# Binding a strand edge of a YebG family protein

The target is a bacterial protein of the YebG family. Its binding site is a β-strand near the N-terminus, together with the flanking loops and a nearby helix.

Target sequence: MAVVAMWKCDRDGSMFDDKKDADAHDKMLELAEGFAALLARHSDSINEQEAEQLGLLLSKHKDQIIAACKGKPEVLSHIGTDQPQETSNITPLAATS

Starting minibinder, 74 residues: SNYGMEFEIFKEGDNIYLIIRYKNRTIIFRTILGDKKGEKDIIFEKIYKFVAENIDKEPPDEFFKETLKFLKSL

Predicted structure:
Amino acid sequence: MAVVAMWKCDRDGSMFDDKKDADAHDKMLELAEGFAALLARHSDSINEQEAEQLGLLLSKHKDQIIAACKGKPEVLSHIGTDQPQETSNITPLAATS
Amino acid sequence: SNYGMEFEIFKEGDNIYLIIRYKNRTIIFRTILGDKKGEKDIIFEKIYKFVAENIDKEPPDEFFKETLKFLKSL
């Protein structure tokens, strides 16, 4: 006899083995819905699907958005890339003559 | 009342499912009987009594861990 526990995210029915993962996913979806509603209210050109996709993008990268707001707007250029967050091998431009 | 935990229990094949809902949280316990499938009705009754003792209550601390421990002890 074995017992398996699974946590359900009520917003989309996703199932997780860990409560923390389910809670994090639920919070991500809640924020994504907030962004989508904001975009839909303030744009005449974004349909519901586009607002939802953009809301998910923004929510999944909230830490980069926060960093941008704190004075690092250049981090926004990395949102939407599929690459893992690895240390860049690109040396900073520190060329002074 | 609507202030406590909600429970759902049912049998499906060699499994007994216990679903607990509290506020915006849902946990699903799947008890896989395996070699104990001949005891399904006895095990179901024990889980049902556990539900009856806890329905409509607020979960105490560590309730879901204690629930898992209880189910594994059957």

All structures and changes in binding described here come from computation, not measurement.

The binder's third strand pairs with the target through backbone hydrogen bonds to Ala2, Val4, Met6 and Lys8, while its second helix covers target Val3 and Trp7. Each variant is built on and compared with the reference, the best design so far.

## The paired strand and the target's N-terminus

What does Arg25→Glu + Ile28→Trp do to the starting design? Binder Arg25 lies near the like-charged target Lys19, while Ile28 pairs with target Met6 and rests against Met15. The variant ranks lower, and no reliable bound structure emerges. The bulky indole may crowd the pairing, or glutamate may be repelled by acidic target residues, but the two effects cannot be separated.

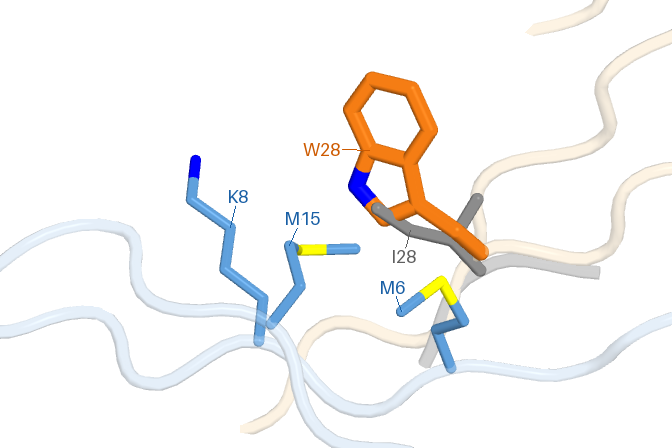
Ile28→Trp beside target Met6, Lys8 and Met15, with the old side chain gray, the new one orange and target residues blue. Each close-up shows one of several predicted models, with close polar atoms joined by dashes; the description keeps to bonds found in a majority of the models.

How does Ile32→Phe fare at the end of the binder strand, where the backbone bonds to target Ala2? It is predicted to be deleterious. The binder's placement becomes uncertain, perhaps because a ring fits here less well than a β-branched, strand-favoring side chain.

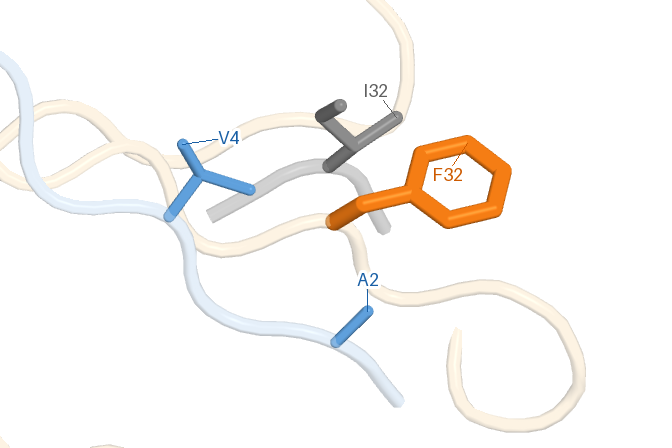
Ile32→Phe beside target Ala2 and Val4.

What follows from Ile28→Val + Phe64→Leu? The side chain of binder Ile28 meets target Met15, and Phe64, on the second helix, meets target Trp7. This pair underperforms in silico and yields no dependable pose. Trimming both side chains plausibly leaves less nonpolar surface buried, though neither can be blamed alone.

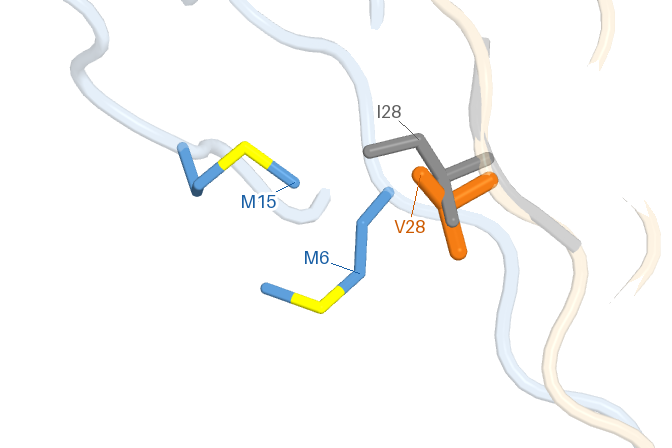
Ile28→Val beside target Met6 and Met15.

Does Leu33→Glu + Leu74→Tyr matter, given that both leucines sit in binder loops and only graze target Met1? The variant ranks below the reference. Its binding mode is unresolved, and such faint original contacts do not explain the loss.

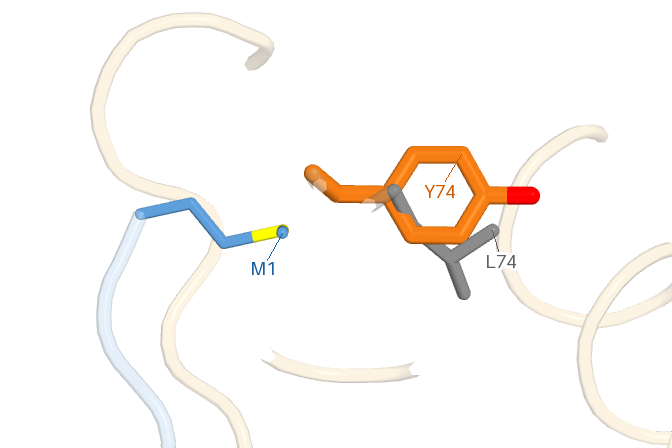
Leu74→Tyr near target Met1, with the variant laid onto the earlier design's pose.

What about Lys37→Gly, at a binder loop position with no lasting target contact? The mutation is predicted to be neutral and is not kept. Glycine makes no regular contact either, as expected of a position outside the interface.

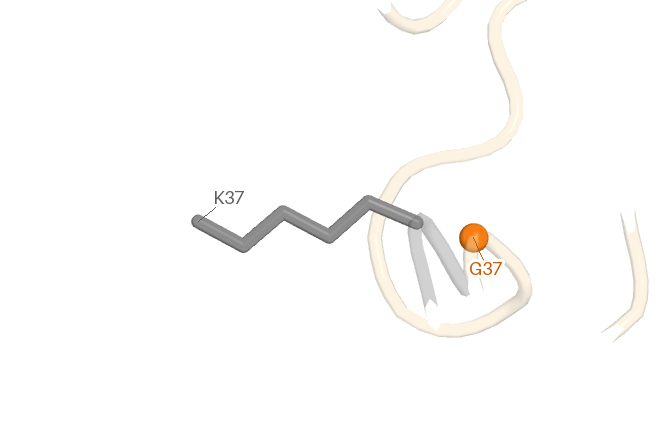
Lys37→Gly, with no target residue close enough to be drawn.

What happens with Leu33→Phe alone, where the binder's leucine brushes target Met1? It ranks lower, so the starting design remains the reference. The complex cannot be modelled with confidence. Both variants replacing Leu33 lose ground, hinting that leucine helps shape this loop.

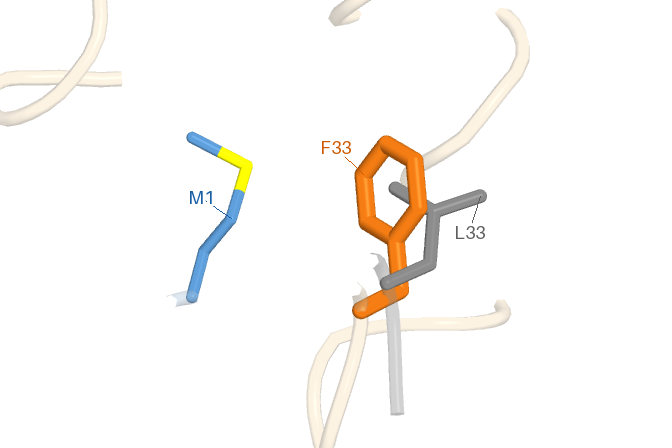
Leu33→Phe near target Met1.

## Around the target's Asp10 loop and helix

How does the design respond to Asn24→His, in the binder loop just before the paired strand, where asparagine hardly reaches target Asp10? The variant outperforms the start by a wide margin in silico and becomes the reference. His24 forms a backbone hydrogen bond with target Asp10 and lies against Arg11. Its binder neighbor Arg25 now also touches target Ala22 and bonds to that residue's backbone. The ring probably anchors the loop and extends the pairing.

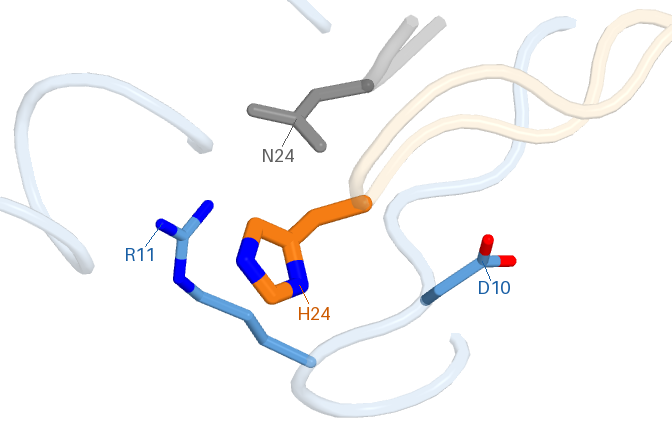
Asn24→His beside target Asp10 and Arg11.

What does His24→Asp do to these contacts with target Asp10 and Arg11? It is predicted to be strongly deleterious, and His24 stays. No trustworthy pose remains. Although aspartate could in principle pair with Arg11, it lacks the ring's flat surface and may be repelled by Asp10.

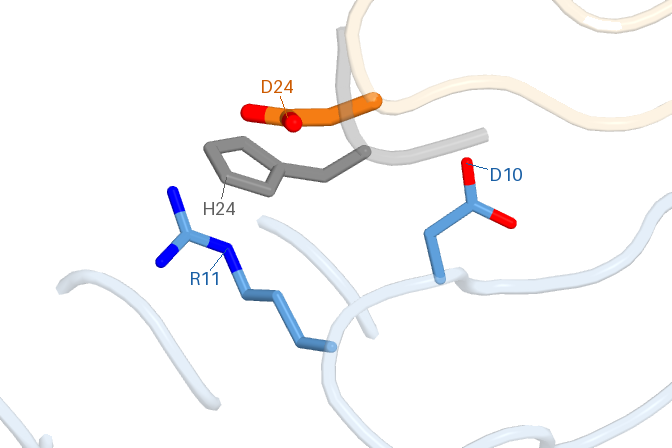
His24→Asp beside target Asp10 and Arg11.

Where does Thr26→His + Ile32→Val rank? Binder Thr26 pairs with and leans on target Lys8 while hydrogen bonding to Asp10, and Ile32 pairs with target Ala2. The variant falls far below the reference, with no well-defined complex. Losing threonine's compact polar fit is a plausible cause, but the shorter side chain at position 32 may contribute.

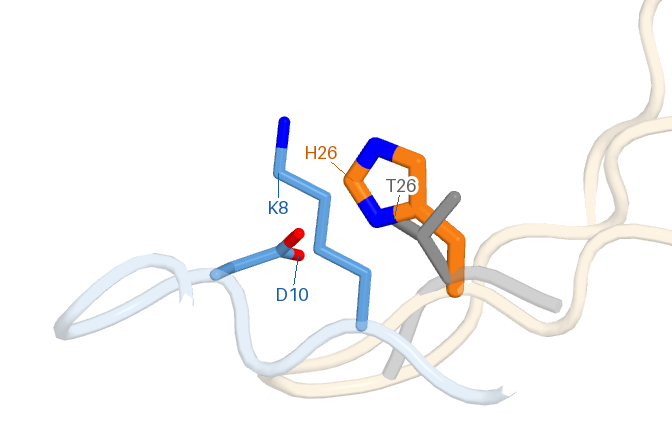
Thr26→His beside target Lys8 and Asp10.

What is the effect of Arg25→Ile? In the reference, this binder arginine touches target Lys8 and Ala22, hydrogen bonds with Asp10 and Ala22, and forms salt bridges with Asp23 and Asp26. The mutation is predicted to be beneficial and is carried forward. Ile25 nestles against target Cys9 and Ala22, and binder Phe64 gains contact with target Lys19. Nonpolar packing seems to be worth more here than the salt bridges, which must repay the cost of stripping water from charges and immobilizing a long side chain.

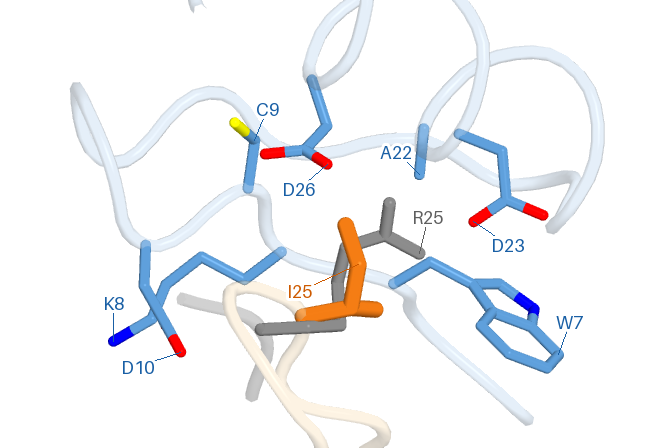
Arg25→Ile among target Trp7, Lys8, Cys9, Asp10, Ala22, Asp23 and Asp26.

And Ile25→Gln, replacing the side chain that now meets target Cys9 and Ala22? This variant underperforms badly in silico, so Ile25 is retained. Gln25 hydrogen bonds to target Asp23 and, through its backbone, to Asp10, but the packing is gone. Again, polar bonds appear to be a poor substitute for a hydrophobic fit at this spot.

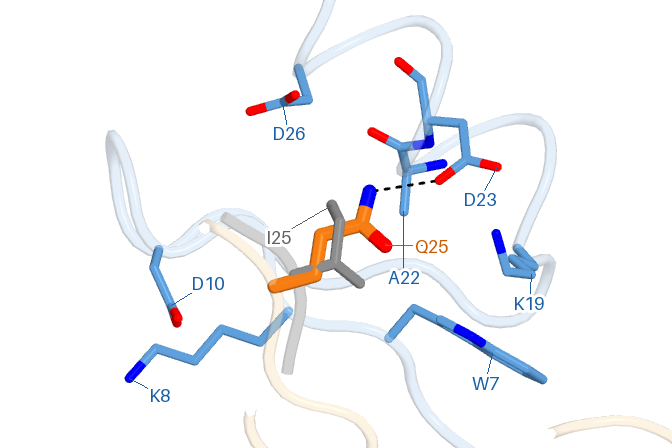
Ile25→Gln among target Trp7, Lys8, Asp10, Lys19, Ala22, Asp23 and Asp26.

## Along the target strand, from Met1 to Arg11

What comes of Phe29→Ile, in the middle of the binder strand, where the ring covers target Ala5? The variant ranks about level, and the reference stands. Ile29 only skims target Val3, Val4 and Ala5, suggesting that close packing here is dispensable or that isoleucine's preference for strands compensates.

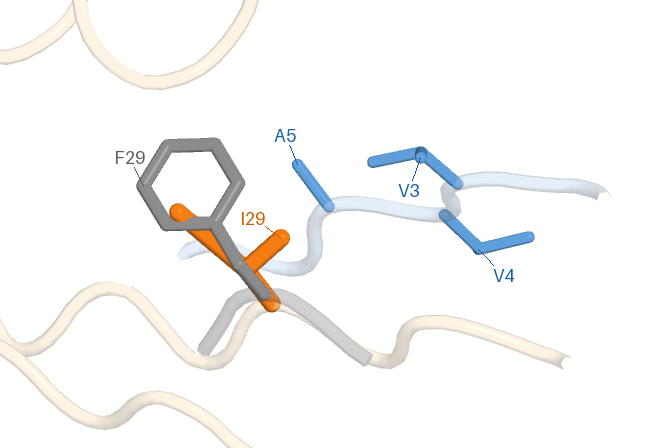
Phe29→Ile beside target Val3, Val4 and Ala5.

Does Lys72→Asn change anything on the binder's second helix, where lysine rests on target Val3? Its predicted effect is neutral, and it is not adopted. Asparagine scarcely reaches Val3, but binder Leu68 and Leu71 probably cover that residue well enough.

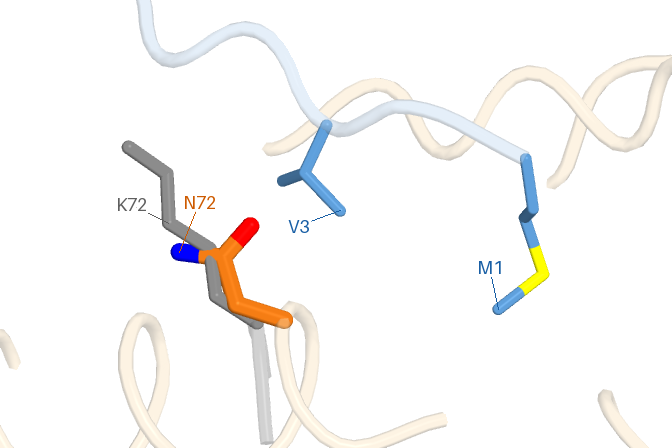
Lys72→Asn near target Met1 and Val3.

How does Ile27→Thr + Arg30→Thr compare? On the binder strand, Ile27 lies against target Trp7, and Arg30 shares a backbone hydrogen bond with target Val4. The pair ranks higher and becomes the reference. Thr27 keeps the Trp7 contact and adds a hydrogen bond to it, while Thr30 preserves the Val4 pairing. Elsewhere, binder Phe29 reaches target Val3 and Lys72 gains a backbone bond with target Met1, although Phe64 leaves Trp7. The added hydrogen bonds and threonine's strand preference may both help, and neither mutation can take sole credit.

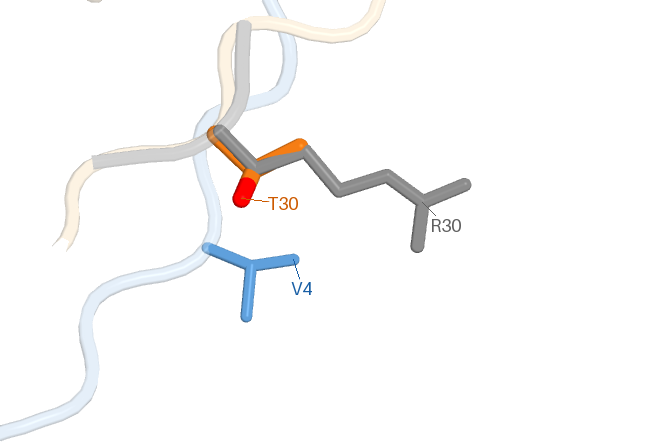
Arg30→Thr beside target Val4.

What does Thr31→Tyr bring where the binder strand contacts target Met1 and Val3? It performs about the same in silico and is not kept. Tyrosine touches the same residues, while the binder's Phe29 contact with Val3 and Lys72 bond with Met1 disappear. The extra bulk seems to be accommodated without net benefit.

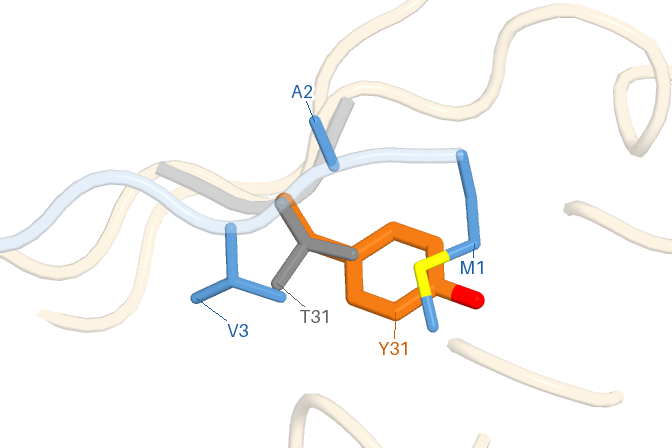
Thr31→Tyr beside target Met1, Ala2 and Val3.

How does His24→Trp fare, given the binder histidine's backbone bond to target Asp10 and contact with Arg11? It is predicted to be neutral, so histidine remains. Tryptophan keeps both interactions and also presses against Asp10. However, binder Phe29 and Ile32 lose their packing against target Val3 and Ala2, and Lys72 loses its bond to Met1. Either ring appears to serve, with the local gain perhaps offset by these distant losses.

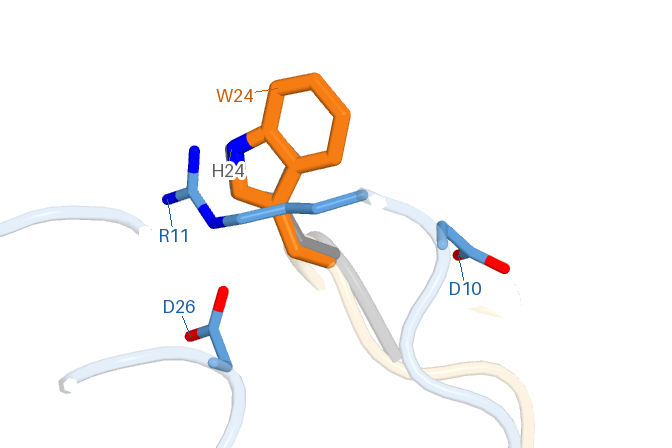
His24→Trp near target Asp10, Arg11 and Asp26.

## The whole interface

The best design carries Asn24→His + Arg25→Ile + Ile27→Thr + Arg30→Thr. It ranks far above the start, and its interface is predicted with confidence.

Final sequence: SNYGMEFEIFKEGDNIYLIIRYKHITTIFTTILGDKKGEKDIIFEKIYKFVAENIDKEPPDEFFKETLKFLKSL

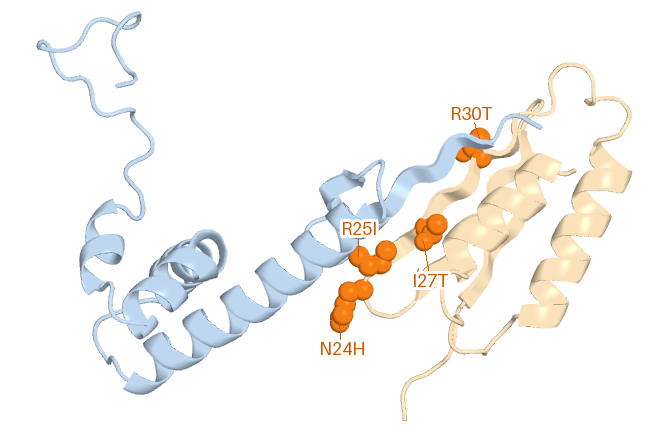
The final complex, with the target pale blue, the binder pale orange and side chains that differ from the start as orange spheres.

The predictions favor a binder whose backbone at positions 24, 26, 28, 30 and 32 pairs with target Asp10, Lys8, Met6, Val4 and Ala2. The clearest side-chain preferences are a ring at binder position 24, lying against target Arg11, and a branched hydrophobic residue at 25, meeting target Trp7, Cys9 and Ala22. Threonines at 27 and 30 are favored as a pair, alongside the original Thr26, Ile28 and Ile32. On the binder's helix, Leu68 and Leu71 cover target Val3 and Phe64 meets target Lys19. Binder positions 29, 31, 37 and 72 tolerate the substitutions tried.

The predictions argue against aspartate at 24, glutamine at 25 and phenylalanine at 32 or 33. Changes at 26, 28, 64 and 74 also call for caution, although that evidence comes only from combined mutations.